Interviewer: The target is an 8-oxo-dGDP phosphatase NUDT18-like protein from Psoroptidia, with this sequence: MGSSSIESIDSQINKIESILNGIITDNLDKEFLQVDYTLRQQNDESIARGIDPKVSNEFGPKIGLNVTFIVTAIIFNEQQEVLMIQEARSACAGSWYLPAGRVQPTELLETAIERAVLAESGLCFEPISIIKVESSHGNWFRFVYTGRITGGQLKTASKADEQSLQACYVNDVDNLALRSRDCLPLIEFARDYYRNGQSWHLPQLICKRYVPNLYLRLVVAVWDQKINKHRVIIAHSLSPHLPICQLNPTRSVHSTLKRFMQYIFGGNDGISNSSLVPPHKPVGLIAIEHDIANHSDQYDGLCLTLLVHCKHPDSPLHNAFTWTTLSNTGELLLAEKLSSRHKTIAHSVL

The starting minibinder is: MEEFIERLKEYRDKLYEVGADEQADITQDFIDDLKNAEPRDYAEVIYRFLERASESLWDFIEYSTNDEGFDIFDEAQMEVGDFYRENMFKI

Backbone model:
């Protein structure tokens, strides 16, 4: 039913509902031609405030040069012990940590975590879901994976190599000589997921899709008491799409979100003004898109789709945006995502 | 570490100056935690600060119009994140 016409509002509503359901459609490629809030606009705003930009309008992300993706996995056995790795590298030799690795150029994120777990523990890992994404600036990301072991043999000390000295399932991680104790809160977060997974989001992995830069896409939702449904923001500068901005590698995701919301709600004069933006709360991620760059003119991009719950606005939107409603099915999906922090992938800034 | 703590004190002072007292207090708590921590615990202390700071910045978006305070604290969080990654994430 959705669309005999290319780029109708109904067609875009179907796309939004697919994203809420964890499905990315072919028509999303056109979104990256219609970025609503570019680095150029962000830099122009900085200049207007007397602040020199620290990033080029022409930023191109490349793993190992100017963007970093880290993968880590938290894996429990049937006795609820967590898989830990004894480090081999001389600076950290003998200390324990979670299986982890840097994503290499031309490597998918799930391939990277499978490789890291195998190399460090001897075990074959099947990733099932990302449960948390951590970011620093707009160009450093850690993806926290859950999943299960499907084979292999646990690396004993007799099999030590330069990847690791050994691996072990551990009950009391706090008593290990840890490389870094930042893993403790992550383990407890993942333990809740494994124990109570039915109350969490459905399993989600990276959606394999080429992304030419680093983007933040928003589902901005407000409850409308008059119609007993949420309204969501649609951008329509060229054709209808979800609001999308370029991440700024010199700013946190918090700062980029704040400035983009200021643009959406009245940034027409090029100067952001927080007094025009309604109170809002970022809820969590509902989609993550990435694919490897296969050609020298391609980049190692990433698109994070963030659900934002907004109080009823007093101010009008920028004229490139409008409010719309979802189908009844879409409203139920949206309401479920908003019902608990566990119904979306957690995001925090490091 | 002492240079890092001195940078944190500069951020704390700027936050008090612009009336971002809650964020300045969070920064002071972090300074105190670092001074009282053993080196093996630095990463946990830093990680907990980064989580607390992230939550506080979301509260800024929801409840505050102090854009200057937001920008200062966001910059502090990013500098702490840089320190954390450079010293704790050597993979």
């Amino acid at each position: 039913m959705g669309s005999s016409s290319i780029e109708s509002i109904d067609s875009q509503i179907n796309k939004i509902e697919s994203i809420l359901n964890g499905i990315i459609t072919d028509n999303l490629d056109k979104e990256f031609l219609q970025v609503d809030y570019t680095l150029r606009q962000q830099n122009d705003e900085s200049i207007a405030r007397g602040i020199d930009p620290k990033v080029s309008n022409e930023f191109g992300p490349k793993i190992g040069l100017n963007v970093t993706f880290i993968v880590t996995a938290i894996i429990f056995n049937e006795q609820q012990e967590v898989l830990m790795i004894q480090e081999a590298r001389s600076a950290c030799a003998g200390s324990w940590y979670l299986p982890a690795g840097r994503v290499q150029p031309t490597e998918l994120l799930e391939t990277a975590i499978e490789r890291a777990v195998l190399a460090e523990s001897g075990l074959c890992f099947e990733p099932i879901s990302i449960i948390k994404v951590e970011s620093s600036h707009g160009n450093w990301f850690r993806f926290v994976y859950t999943g299960r072991i499907t084979g292999g043999q646990l690396k004993t000390a007799s099999k030590a190599d330069e990847q690791s000295l050994q691996a072990c399932y551990v009950n009391d991680v706090d008593n290990l000589a840890l490389r870094s104790r930042d893993c403790l809160p992550l383990i407890e977060f993942a333990r809740d997921y494994y124990r109570n997974g039915q109350s969490w989001h459905l399993p989600q992995l990276i959606c394999k899709r080429y992304v030419p830069n680093l983007y933040l896409r928003l589902v901005v939702a407000v409850w409308d008491q008059k119609i007993n449904k949420h309204r969501v923001i649609i951008a329509h500068s060229l054709s209808p799409h979800l609001p999308i901005c370029q991440l700024n590698p010199t700013r946190s995701v918090h700062s980029t979100l704040k400035r983009f919301m200021q643009y959406i709600f009245g940034g027409n004069d090029g100067i952001s003004n927080s007094s025009l933006v309604p109170p809002h709360k970022p809820v969590g991620l509902i989609a993550i898109e990435h694919d490897i760059a296969n050609h020298s003119d391609q980049y190692d991009g990433l698109c994070l789709t963030l659900l934002v719950h907004c109080k009823h606005p007093d101010s009008p939107l920028h004229n490139a945006f409008t409010w719309t409603t979802l189908s009844n099915t879409g409203e139920l999906l949206l309401a479920e995502k908003l019902s608990s922090r566990h119904k979306t992938i957690a995001h925090s800034v490091l | 570490m002492e240079e890092f703590i001195e940078r944190l004190k500069e951020y704390r002072d700027k936050l008090y100056e612009v009336g971002a007292d809650e964020q300045a207090d969070i920064t002071q708590d972090f300074i105190d935690d670092l001074k009282n921590a053993e080196p093996r615990d630095y990463a946990e202390v830093i990680y907990r600060f980064l989580e607390r700071a992230s939550e506080s910045l979301w509260d800024f978006i929801e409840y505050s119009t102090n854009d200057e305070g937001f920008d200062i604290f966001d910059e502090a969080q990013m500098e702490v994140g840089d320190f954390y990654r450079e010293n704790m994430f050597k993979i």

Designer: All structures and substitution effects here are inferred by computation, not measured.

Interviewer: What happens in the first trial, F4→L?

Designer: Predicted affinity is about the same, so the starting sequence remains the working design. Position 4 lies in binder helix 1, where neither side chain keeps contact with the target.

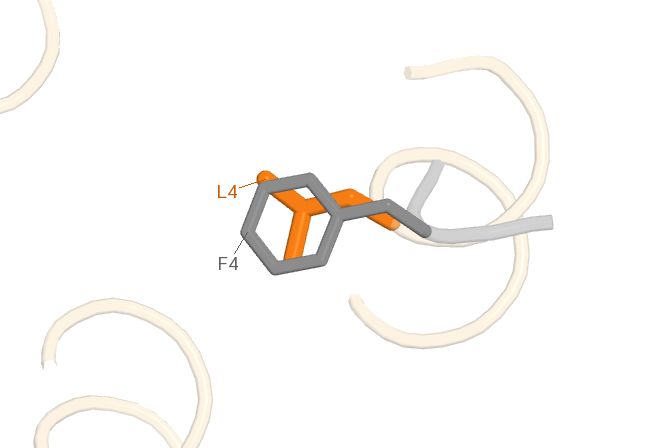
F4→L, with the old side chain gray and the new one orange; target residues, blue in close-ups, are too distant to appear here. In every panel, a dashed line is a polar contact in that particular model; the discussion ignores those that don't recur across predictions.

Interviewer: And E62→I + R85→N?

Designer: That gives a poorer predicted binder, and the pair is dropped. In helix 4, R85 hydrogen-bonds to target S136 and rests against S136 and W140, whereas the shorter asparagine only grazes S136. In helix 3, I62 settles against target H280. Losing arginine's reach may be the cost, but neither substitution is isolated.

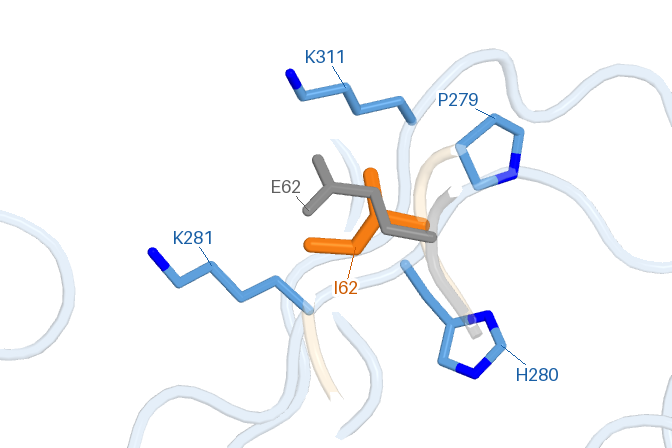
E62→I beside target P279, H280, K281 and K311.

Interviewer: What does Q77→A do?

Designer: It is expected to enhance affinity and enters the working design. The helix 4 glutamine touches target V349 and hydrogen-bonds to its backbone, while alanine makes no lasting contact, so the local contacts don't explain the gain. Elsewhere, binder D59 picks up a salt bridge to target K281.

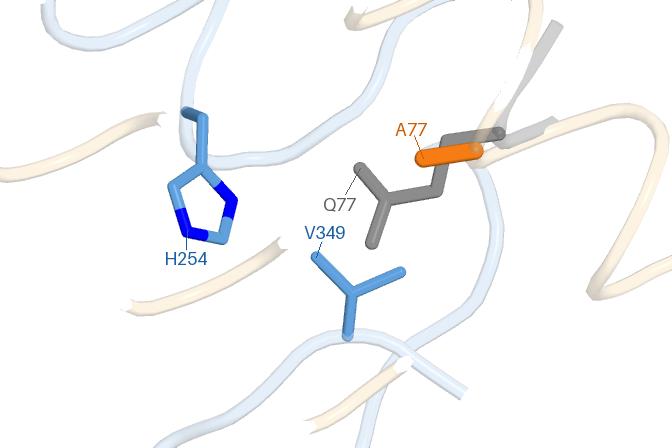
Q77→A near target H254 and V349.

Interviewer: How about R48→I + G81→V + Y84→N?

Designer: A large predicted loss, so none is kept. I48 lacks arginine's salt bridge to target E188 and its packing against P185. N84 gives up tyrosine's hydrogen bond to target D182 and its contact with L350. V81 adds bulk against target S136, and the binder shifts position. Lost polar contacts or crowding could each contribute.

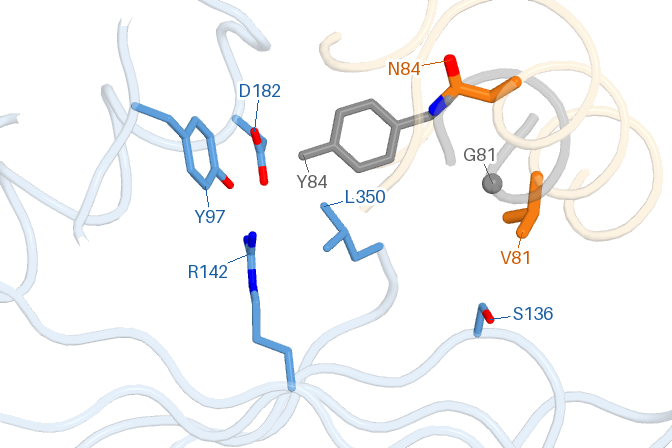
Y84→N and G81→V with target Y97, S136, R142, D182 and L350.

Interviewer: What comes of A77→H + K90→L?

Designer: This is a better predicted binder and becomes the working design. H77 reaches target H254, V349 and L350 and restores the hydrogen bond to V349's backbone. In the binder's terminal loop, K90 only brushes target R179, while L90 lies against it and makes a backbone hydrogen bond with target R89. A ring may fit position 77 better than glutamine does, and removing a positive charge near arginine may help, but their shares can't be separated.

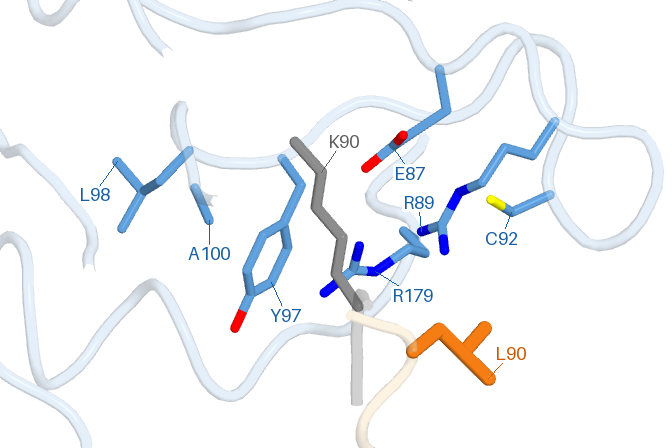
K90→L among target residues including R89, Y97 and R179.

Interviewer: And S54→H + L90→H?

Designer: Expected affinity hardly moves, and the working design stands. In helix 3, H54 keeps serine's hydrogen bond to target H254, adds packing against H254, S348 and V349, and bonds to the backbone of H347 and V349. H90 still touches target R179 but loses the bond with R89. The effects could cancel, or both could be small.

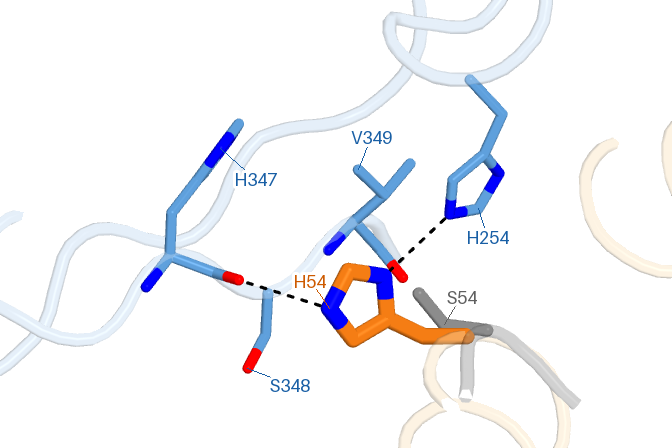
S54→H with target H254, H347, S348 and V349.

Interviewer: What about S54→I + D67→T + D82→V?

Designer: They are expected to reduce affinity sharply and are discarded. I54 touches target H254 and V349, but its side chain cannot hydrogen-bond. In helix 4, T67 loses the salt bridge to target K258 and the hydrogen bond to S274, and V82 loses the bond to target H137. Each removes a polar interaction, so any could be responsible.

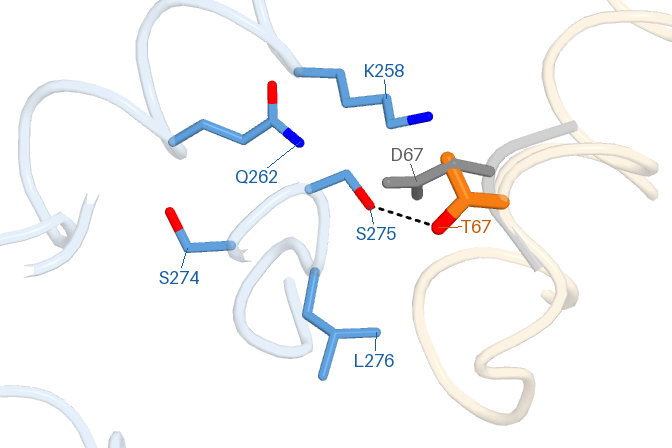
D67→T near target K258, Q262, S274, S275 and L276.

Interviewer: How does F4→L + S54→H fare?

Designer: There is no clear predicted change, so neither is adopted here. L4 stays off the interface, and H54 again bonds to the target backbone at H347 and V349. Meanwhile, binder E51 sits near the like-charged target E134, and binder E55 loses its salt bridge to target K281, possibly offsetting those additions.

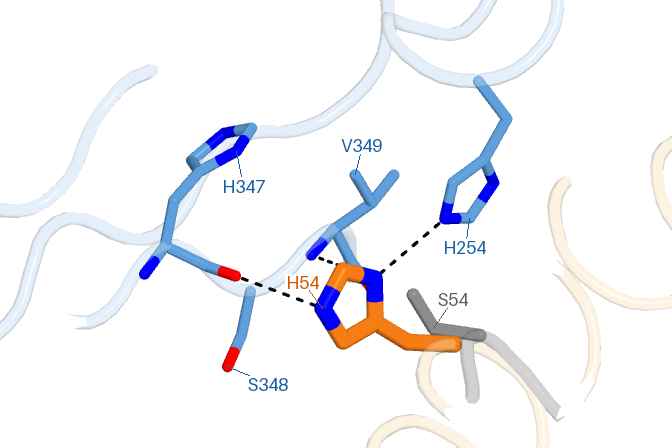
S54→H alongside target H254, H347, S348 and V349.

Interviewer: And F70→Y?

Designer: It brings a predicted loss, so phenylalanine stays. From helix 4, F70 nestles against target H254, S255 and K258. Tyrosine hydrogen-bonds to H254's backbone but keeps only the K258 packing, and binder D74 loses its bond to target H254. The added hydroxyl probably disturbs the ring's fit.

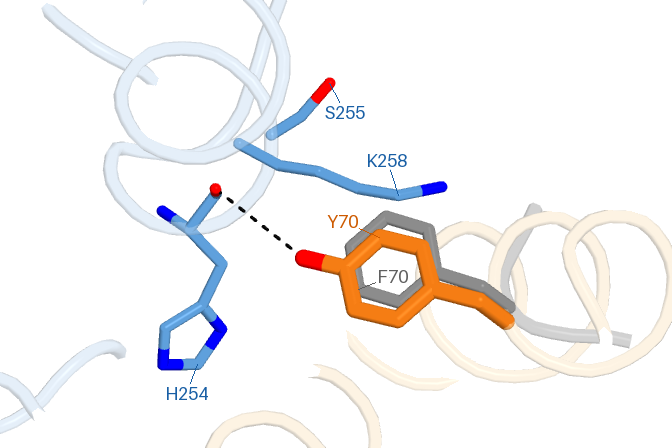
F70→Y with target H254, S255 and K258.

Interviewer: What does E44→T + E62→Y + L90→Y give?

Designer: A poorer predicted binder, which is set aside. In helix 3, T44 still touches target R181 but loses the salt bridge, and Y62 trades a salt bridge with target K311 for a hydrogen bond. Y90 makes backbone hydrogen bonds with target R89 and R179. Removing acids that face basic target residues is a plausible cause.

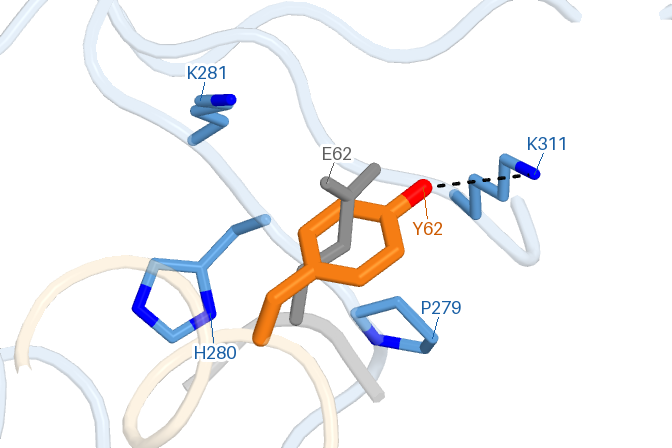
E62→Y beside target P279, H280, K281 and K311.

Interviewer: How about L57→M + E62→D?

Designer: The pair is expected to reduce affinity and isn't carried forward. M57 contacts target H254 as leucine does. E62 lies along target P279, H280 and K281 and pairs with K311, while D62 holds none of these. That suggests length matters as well as charge, though methionine may contribute.

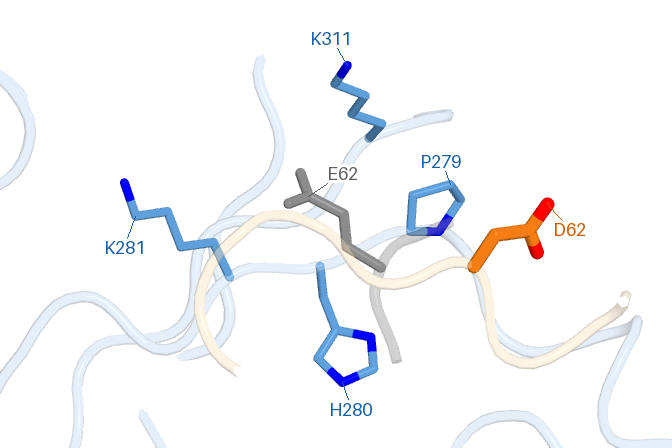
E62→D near target P279, H280, K281 and K311.

Interviewer: What happens with I61→L?

Designer: Predicted affinity stays about level, and the working design is unchanged. At this helix 3 position, both isomers touch target K258 and H280. Leucine adds a backbone-to-backbone hydrogen bond with H280, but neighbouring binder E62 loses its packing against target P279 and H280.

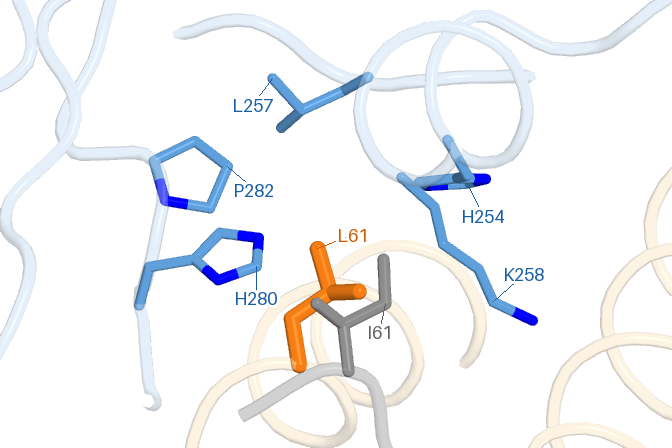
I61→L with target H254, L257, K258, H280 and P282.

Interviewer: And F4→L + S54→H + I61→L?

Designer: Together they yield a predicted gain, and all three join the working design. H54 adds its bonds to the target backbone at H347 and V349. L61 bonds backbone-to-backbone with target H280 and now leans on P282 instead of K258. L4 still has no persistent contact. Since F4→L + S54→H and I61→L each change little, small benefits may add up, or the helix 3 substitutions may cooperate.

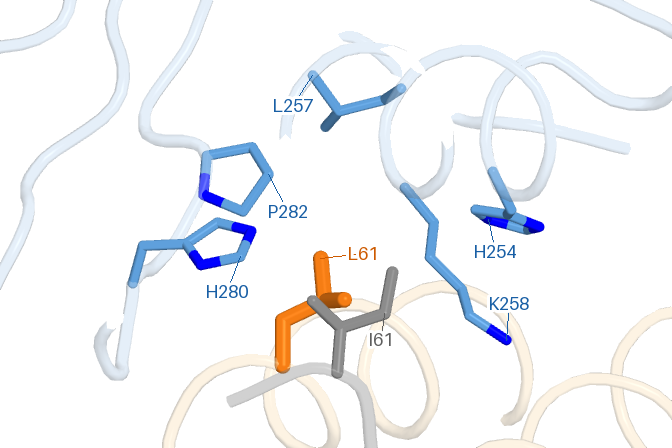
I61→L amid target H254, L257, K258, H280 and P282.

Interviewer: What about H54→I + E62→Y + I91→Y?

Designer: That is a much poorer predicted binder, so the working design stands. I54 retains histidine's packing partners but none of its hydrogen bonds, and Y62 touches target K311 without a salt bridge. At the binder's tail, Y91 keeps target A100 and the backbone bond with R102 but exchanges Y97 and G101 for I70. The lost polar contacts echo earlier losses, though no single cause is established.

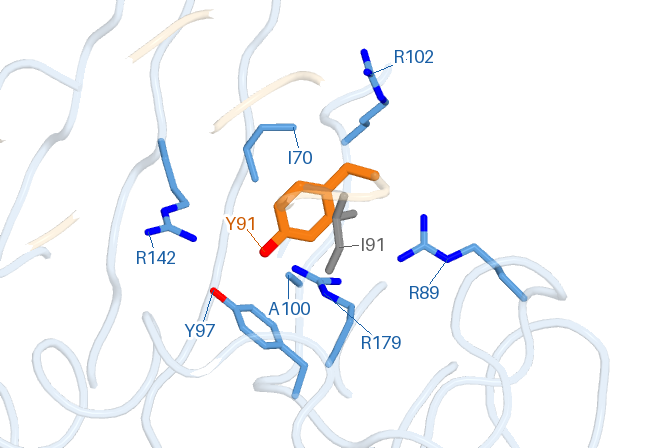
I91→Y among target residues including I70, Y97, A100 and R102.

Interviewer: Which design is best overall?

Designer: The one carrying F4→L + S54→H + I61→L + Q77→H + K90→L. It is a far better predicted binder than the start, with a confidently modelled interface: MEELIERLKEYRDKLYEVGADEQADITQDFIDDLKNAEPRDYAEVIYRFLERAHESLWDFLEYSTNDEGFDIFDEAHMEVGDFYRENMFLI

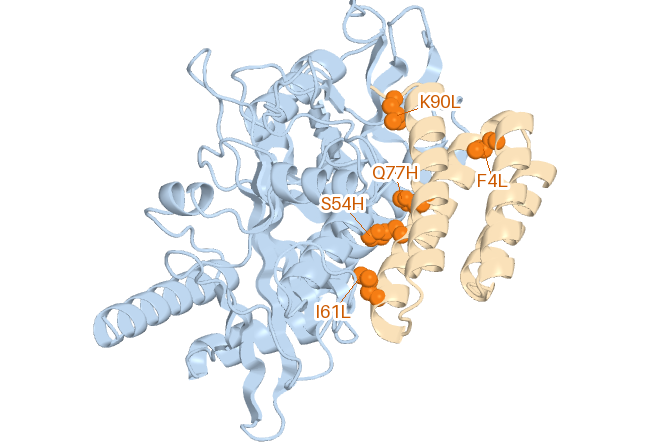
The whole final complex, with the target pale blue, the binder pale orange and side chains that differ from the start as orange spheres.

Interviewer: What does this target want from a binder?

Designer: The predictions favor an interface carried by binder helices 3 and 4. Hydrophobic L57, W58 and F70 gather around target H254, joined by histidines at 54 and 77 that both pack and bond to the target backbone. Leucine at 61 is favored in combination with L4 and H54, and leucine at 90 together with H77.

Around that centre, they favor complementary charges: binder E44, E62 and D67 facing target R181, K311 and K258, and binder R48 facing target E188. Binder D82, Y84 and R85 supply hydrogen bonds worth preserving, although the evidence for all these polar positions comes from combined substitutions.

The predictions disfavor tyrosine at 70 and glutamine at 77. With less certainty about individual causes, they also argue against isoleucine at 54, shortening or neutralizing E62, and replacing the surrounding polar side chains with ones that lose their partners.